Student: The target is the cAMP-binding protein-catabolite gene activator and regulatory subunit of cAMP-dependent protein kinase, from Rhodospirillales.

Target sequence: MNEISAPLAPLPKVGEPKMEKLAVAAGAVLFRQGEPGDAAYILEKGKVMIYQQVESQRVELDTIRPGEIFGEMAVIDSSERMATAIAATDCSVTRVPQAIFNRKLEATDKFVRALVNMFIKNIRTSHRIFVRRPRSFRDNIKLIRHFAFNIHRYANLMDDRPLANDIQAALDKVEKAVAELAEIGNRAKDKRHDHIVEEGDAHNVGLKTVMGTDGHRKL

Starting minibinder: MTKLERTIQQLAEAFSRFQRRLADGGADWPELARMHRKVKRLKRKFFRVAFPAAGDEELREIFAPFE

Modelled complex:
């Protein structure tokens, strides 16, 4: 399903959008998981790593080499970024804004477009299964903090300020409890075990917020 | 067979193999990761072939050094 946020996307911008060449320093993030897909990229020099970060763990999904396009899936179906793209080296890229990329795709053969749409739908389903790896104790602590941070942001936008203040006070108590759990969990070794994680856990985590606070953090 | 048609066939075959292995429920994660990377690599090759075939000169010029 192509869910387009308001206003309707992709909208042509006043002042013609254009492809731009960019220099990107090693370690810089080109886009983060959970962000709106506003452009695709073509790597001309360097190396880009694609990963999905769940809590404190980085799941490498791909390495982009020169001559390859990336970031196109979120642009094509107007969805959020499925993964984070980070420059593994100094890079030279061409940024292709969504409106331009989709116009170029519309000019291709109808069979090609239908095939692309089919692959995107199926790849997204497969990714949901692939990224449901077991979480460590420490990773679960980060999930709790992530949900608490989302509630904090929600409270910041509320008109009812006394209620927002009550929420913040409750969140302070939550953080004290979580900090105690985190300290206890520092004694736990990372354990990987196969078990089924509810589908909603990864989607409800809001991975963007975790990555946005420390998108290139080493574990 | 054209380059575009060969690329489509390669992508479709890689994707079918990945989906079947994923559905088995017995494949291990390194194997699934390898197959997933192949599908994504072929998808990227597909775009590199498809835009020039559609006559897109801007993207053809950008991709040309990497043919």
């Amino acid at each position: 399903m192509n869910e387009i946020s308001a206003p309707l996307a992709p909208l042509p911008k006043v002042g013609e959008p254009k492809m731009e060449k960019l220099a990107v320093a090693a370690g810089a993030v080109l886009f983060r998981q959970g962000e709106p897909g506003d452009a695709a990229y073509i790597l001309e020099k360097g190396k880009v790593m694609i990963y999905q970060q769940v809590e404190s763990q980085r799941v490498e999904l791909d390495t982009i080499r020169p001559g390859e396009i990336f970031g196109e899936m979120a642009v094509i179906d107007s969805s959020e970024r499925m993964a984070t793209a980070i420059a593994a080296t100094d890079c030279s890229v061409t940024r292709v804004p969504q409106a331009i990329f989709n116009r170029k795709l519309e000019a291709t053969d109808k069979f090609v477009r239908a095939l692309v749409n089919m692959f995107i739908k199926n790849i997204r389903t497969s990714h949901r299964i692939f990224v449901r790896r077991p979480r460590s104790f420490r990773d679960n602590i980060k999930l709790i903090r992530h949900f608490a941070f989302n509630i904090h942001r929600y409270a910041n936008l509320m008109d009812d300020r006394p209620l927002a203040n009550d929420i913040q006070a409750a969140l302070d108590k939550v953080e004290k409890a979580v900090a105690e759990l985190a300290e206890i969990g520092n004694r736990a070794k990372d354990k990987r075990h196969d078990h089924i994680v509810e589908e909603g856990d990864a989607h409800n985590v809001g991975l963007k917020t975790v990555m946005g606070t420390d998108g290139h953090r080493k574990l | 067979m054209t380059k575009l048609e060969r690329t489509i066939q390669q992508l479709a075959e890689a994707f079918s193999r990945f989906q079947r292995r994923l559905a088995d429920g017995g494949a291990d994660w390194p194997e699934l990761a390898r197959m997933h990377r192949k599908v994504k690599r072929l998808k990227r090759k597909f775009f590199r072939v498809a835009f020039p075939a559609a006559g897109d000169e801007e993207l053809r010029e950008i991709f040309a050094p990497f043919e």

All structures and outcomes here are computed predictions, with nothing measured.

What happens with the binder mutation F63W?

Tutor: Phe63, in the binder's third helix, rests against the target's Ile42. The candidate ranks far worse than the start. It has no reliable pose, so contacts cannot explain why the larger ring fares badly in this background.

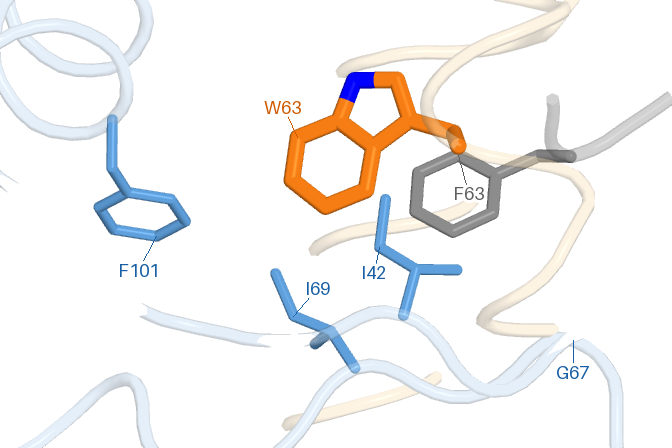
F63W overlaid on the earlier pose near target Ile42 and Gly67, with the old side chain gray, the new one orange and target residues blue. Throughout, dashed lines are the polar contacts of just the one model drawn; the discussion ignores those that don't recur across predictions.

Student: What about K43N, in the second helix?

Tutor: Lys43 forms a salt bridge with target Glu72 and touches Met73. The mutation is predicted to destabilize the complex greatly, leaving the binder's placement uncertain. Asparagine is short and neutral, so it probably cannot replace that charge pair.

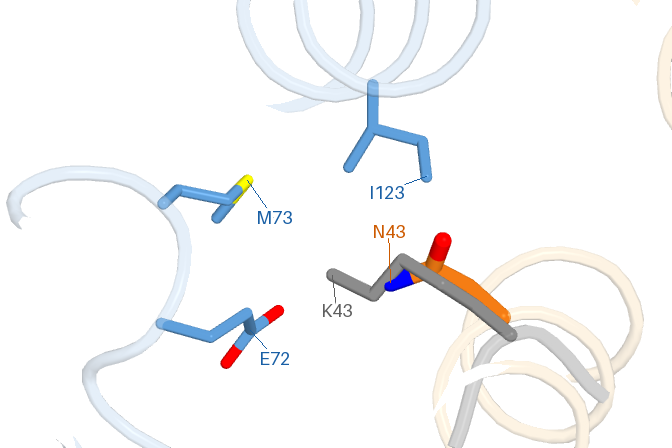
K43N beside target Glu72, Met73 and Ile123.

Student: And D56W?

Tutor: Asp56, in a binder loop, pairs with the target's positively charged Lys104. This candidate is expected to be a much weaker binder. No dependable pose emerges, but trading a salt bridge for a bulky ring is a plausible cause.

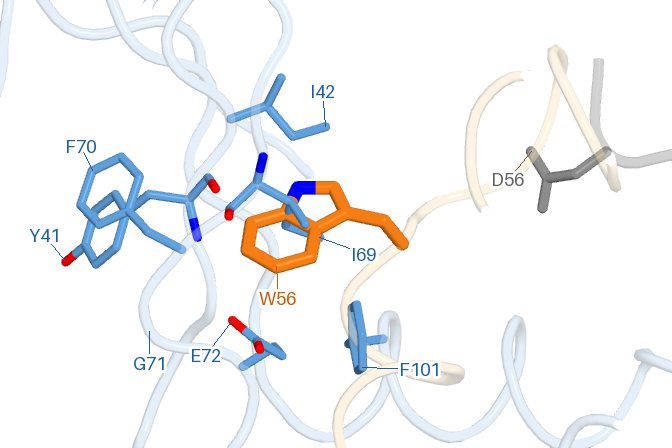
D56W overlaid on the earlier pose, with target Ile42, Glu72 and Phe101.

Student: How does F63Y do?

Tutor: It alters the same ring that meets target Ile42, and it ranks far worse. Tyrosine adds only a hydroxyl, and without a trustworthy pose the reason stays open.

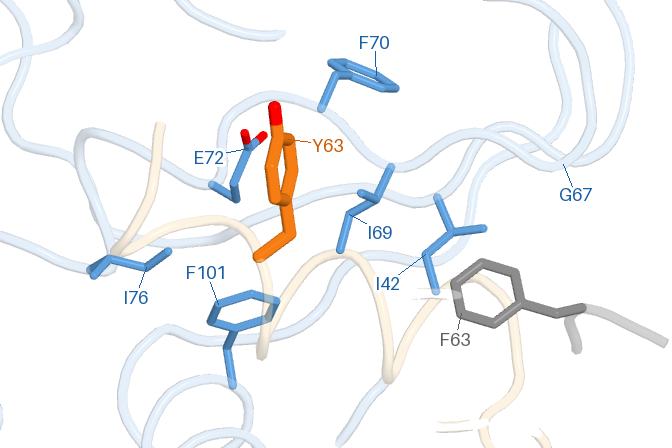
F63Y overlaid on the earlier pose near target Ile42, Gly67 and Ile69.

Student: What does A50P do?

Tutor: Ala50, in the second helix, just grazes target Thr108 and Val112. Proline is predicted to destabilize the complex severely, with no settled pose. It lacks the backbone amide hydrogen that helices use, so it may distort this one.

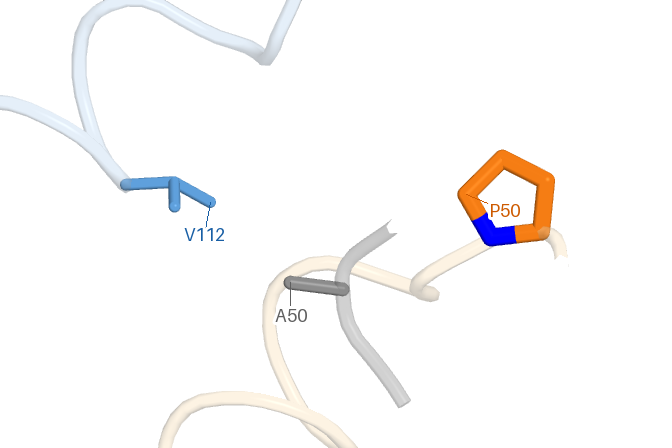
A50P overlaid on the earlier pose beside target Val112.

Student: Suppose F47V and F66Y come together?

Tutor: Phe47 sits among the target's Ile69, Glu72, Ile76, Phe101 and Val116, while binder Phe66 lies against target Glu44, Pro66 and Gly67. The pair ranks far worse and cannot be placed reliably. Valine might underfill that largely hydrophobic pocket, though neither mutation is tested alone.

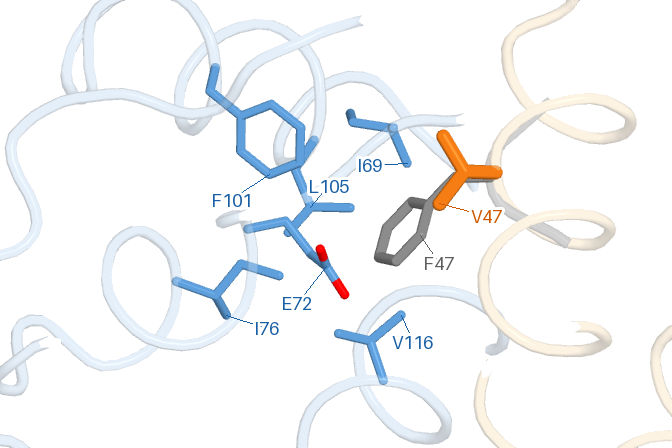
F47V overlaid on the earlier pose among target Ile69, Ile76, Phe101 and Val116.

Student: What about F15W, in the first helix?

Tutor: Phe15 contacts Phe119, Asn122 and Ile123 on a target helix. A much weaker binder is expected, and its pose is unresolved. Tryptophan may be too large to fit between the helices.

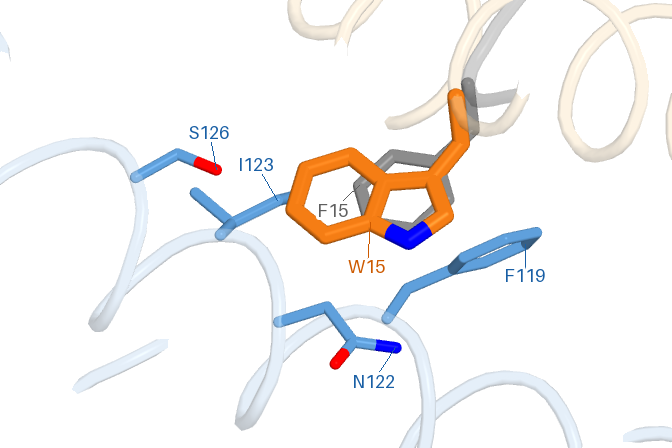
F15W overlaid on the earlier pose near target Phe119, Asn122 and Ile123.

Student: And F51Y?

Tutor: Phe51, in the second helix, nestles among target Phe101, Lys104, Leu105 and Thr108. The candidate ranks far worse, with no convincing pose. Perhaps the added hydroxyl is costly to bury in mostly nonpolar surroundings.

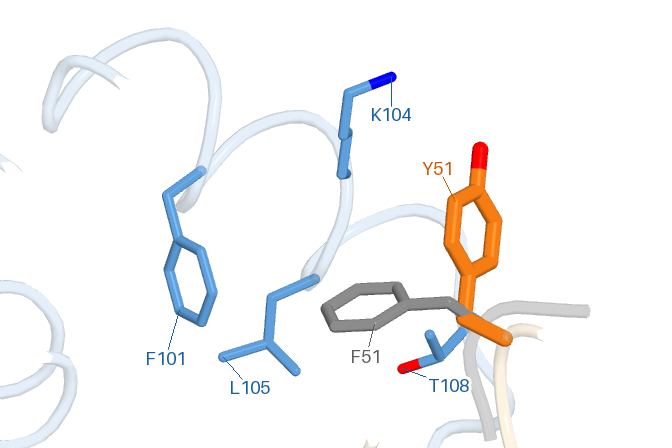
F51Y overlaid on the earlier pose among target Phe101, Lys104, Leu105 and Thr108.

Student: How do H36R and F47L fare together?

Tutor: His36 only brushes target His127, whereas Phe47 fills the pocket around target Ile76 and Phe101. Together the mutations are predicted to destabilize the complex greatly, and the new contacts are uncertain. Losing the ring at 47 is again a suspect, but the arginine could also be responsible.

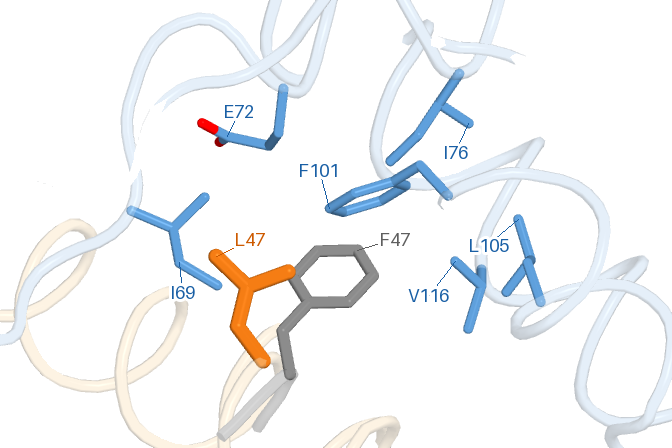
F47L among target Ile69, Ile76, Phe101 and Val116.

Student: What about I8M with F15G?

Tutor: Ile8 touches target Phe111 and Leu115, and Phe15 meets the patch around target Ile123. This candidate ranks far worse and lacks a clear pose. Glycine removes the side chain and tends to loosen helices, although its effect cannot be separated from methionine's.

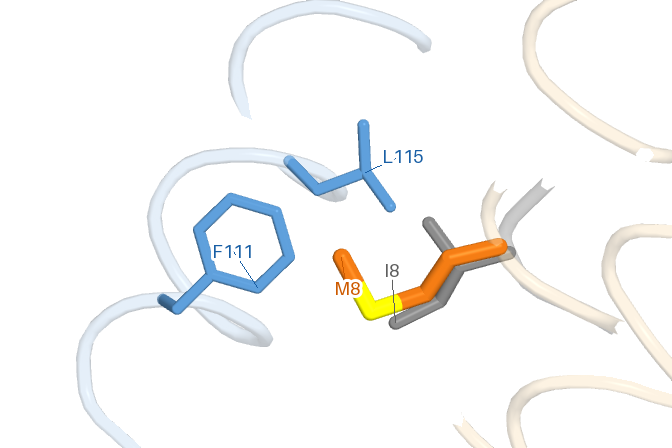
I8M overlaid on the earlier pose beside target Phe111 and Leu115.

Student: And F15L?

Tutor: This replaces the ring lying against target Phe119, Asn122 and Ile123. The candidate is expected to be a much stronger binder and becomes the current lead. Leu15 keeps the contacts with Asn122 and Ile123 but loses Phe119, and the pose shifts. Binder Gln19 gains hydrogen bonds to target Asn122 and Ser126, and binder Lys43 now also presses against target Glu72, while binder Phe46 leaves target Val112. A smaller side chain that is still hydrophobic and suits a helix probably lets the binder seat better.

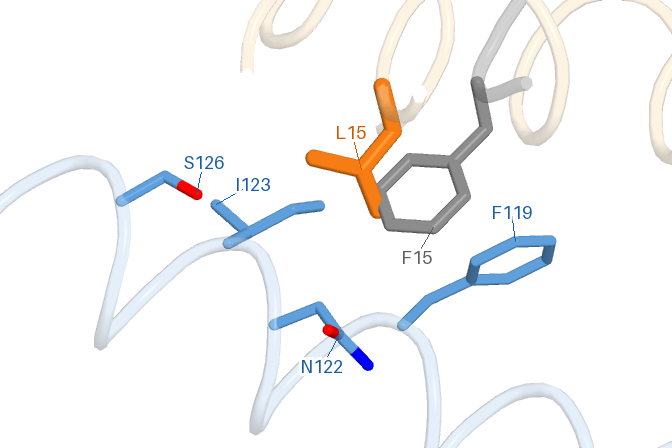
F15L beside target Phe119, Asn122, Ile123 and Ser126.

Student: With Leu15 carried forward, what does E58Q do?

Tutor: Glu58, in the third helix, touches target Met19 and forms a salt bridge with Lys104. The candidate ranks far worse than the current lead, with no reliable placement. Glutamine has nearly the same shape, which points to the lost charge.

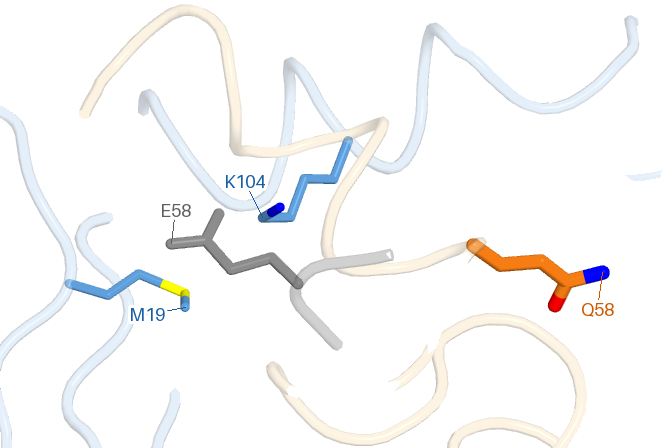
E58Q overlaid on the earlier pose near target Met19 and Lys104.

Student: How about L4W?

Tutor: Leu4, early in the first helix, scarcely reaches target Val112. The mutation is predicted to destabilize the complex greatly. Trp4 does make fuller contact with Val112, but the pose shifts and binder Leu15 loses target Asn122. The extra bulk may push the helix out of a better position.

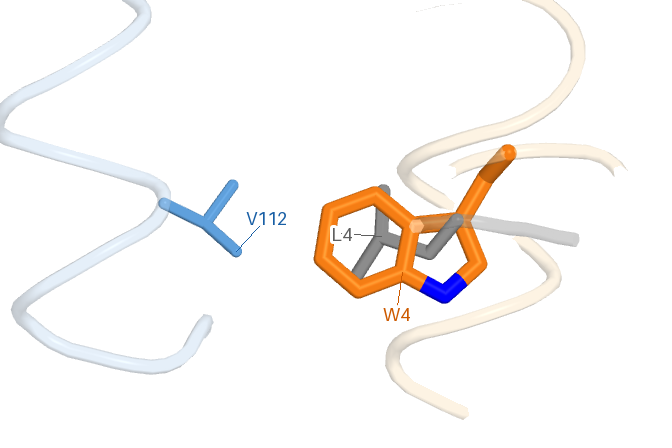
L4W beside target Val112.

Student: And W29Y?

Tutor: In the current lead, Trp29 of the second helix contacts target Phe130, Arg133 and His195. The candidate ranks about the same, so the mutation is not kept. Tyr29 touches target Phe130 and Asp139. Binder Asp28 gains a salt bridge to target Arg138, while binder Leu59 loses target Met19. Either ring seems able to cover Phe130, and the other changes may cancel.

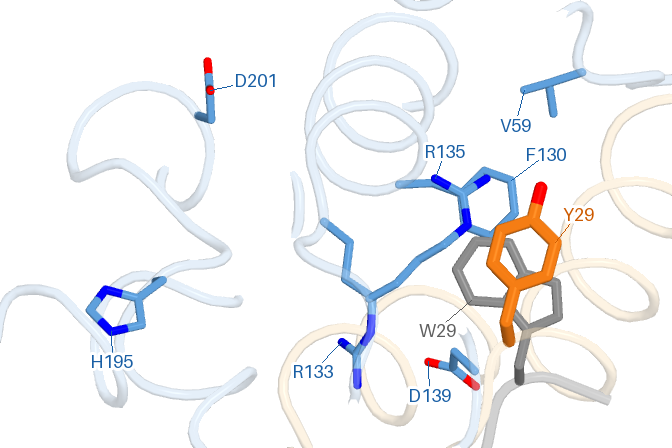
W29Y near target Phe130, Arg133, Asp139 and His195.

Student: What does F63W do on the current lead?

Tutor: Phe63 still rests on target Ile42. This time the mutation is predicted to stabilize the complex, and it joins F15L in the current lead. Trp63 keeps Ile42, adds contact with target Gly67 and hydrogen bonds to its backbone, presumably through the indole NH that phenylalanine lacks. The same mutation ranks far worse on the starting design, so the shift accompanying Leu15 may be what lets it fit.

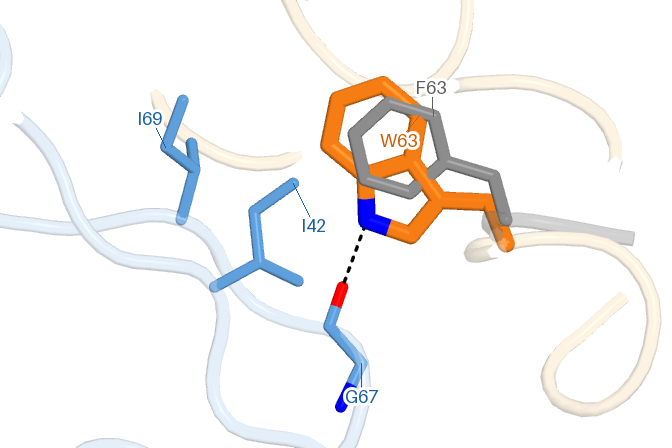
F63W beside target Ile42, Gly67 and Ile69.

Student: What about F51H?

Tutor: Phe51 occupies the site lined by target Phe101, Lys104, Leu105 and Thr108. With histidine, a much weaker binder is expected, and no pose is dependable. As with tyrosine, a more polar ring probably suits this site poorly.

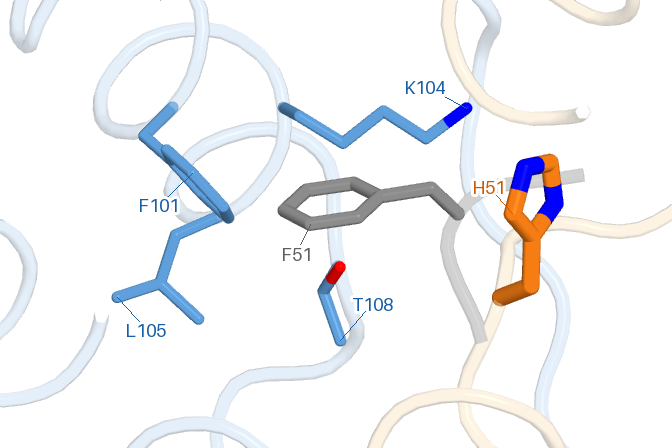
F51H among target Phe101, Lys104, Leu105 and Thr108.

Student: And P30D with K40L?

Tutor: Both lie in the second helix, where Pro30 grazes target Lys142 and Lys40 grazes target Asp62 and His127. The pair ranks better and becomes the current lead. Asp30 still only brushes Lys142, and Leu40 lightly touches target Leu61, Asp62 and Ile123. Aspartate may complement the nearby positive charge, and leucine its nonpolar neighbors, but such faint contacts explain little, and neither mutation can take the credit alone.

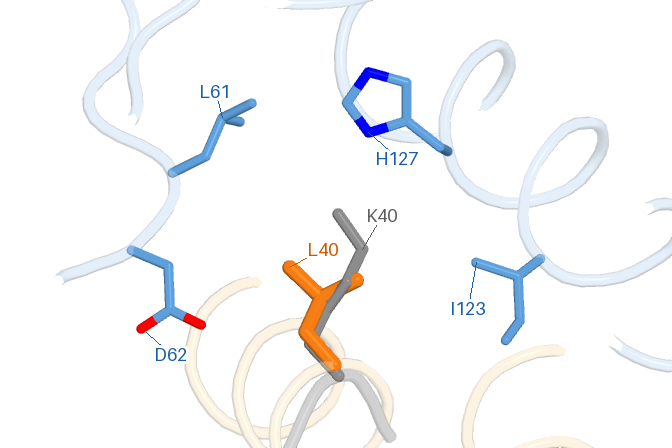
K40L near target Leu61, Asp62, Ile123 and His127.

Student: Which design is best overall?

Tutor: The one carrying F15L, P30D, K40L and F63W, which ranks far better than the start and has a confidently modeled interface.

Its sequence: MTKLERTIQQLAEALSRFQRRLADGGADWDELARMHRKVLRLKRKFFRVAFPAAGDEELREIWAPFE

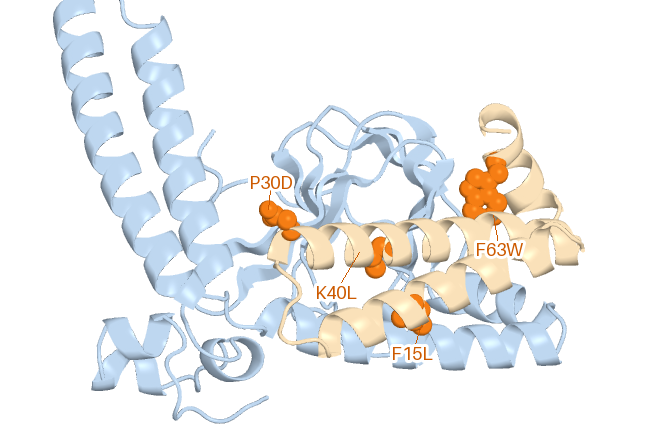
The final complex, with the target pale blue, the binder pale orange and side chains that differ from the start as orange spheres.

Student: So what does this target want from a binder?

Tutor: The predictions favor a hydrophobic center, with binder Phe47 and Phe51 around target Phe101, though Phe47 is only ever changed alongside another residue. Charge pairs flank it: binder Lys43 with target Glu72, and binder Asp56 and Glu58 with target Lys104. Binder Arg44, never varied, also pairs with target Asp62 and Glu68.

On the first helix, they favor a medium-sized leucine at 15 against target Ile123, with Gln19 hydrogen bonding to target Asn122 and Ser126. Once Leu15 is present, tryptophan at 63 suits the backbone of target Gly67. Either tryptophan or tyrosine at 29 covers target Phe130, and Asp30 and Leu40 are favored as a pair.

They disfavor tryptophan at 4 or 15, polar rings at 51, proline at 50 and removing the charges at 43, 56 or 58. Position 63 shows that a side chain's ranking can reverse when another part of the binder changes.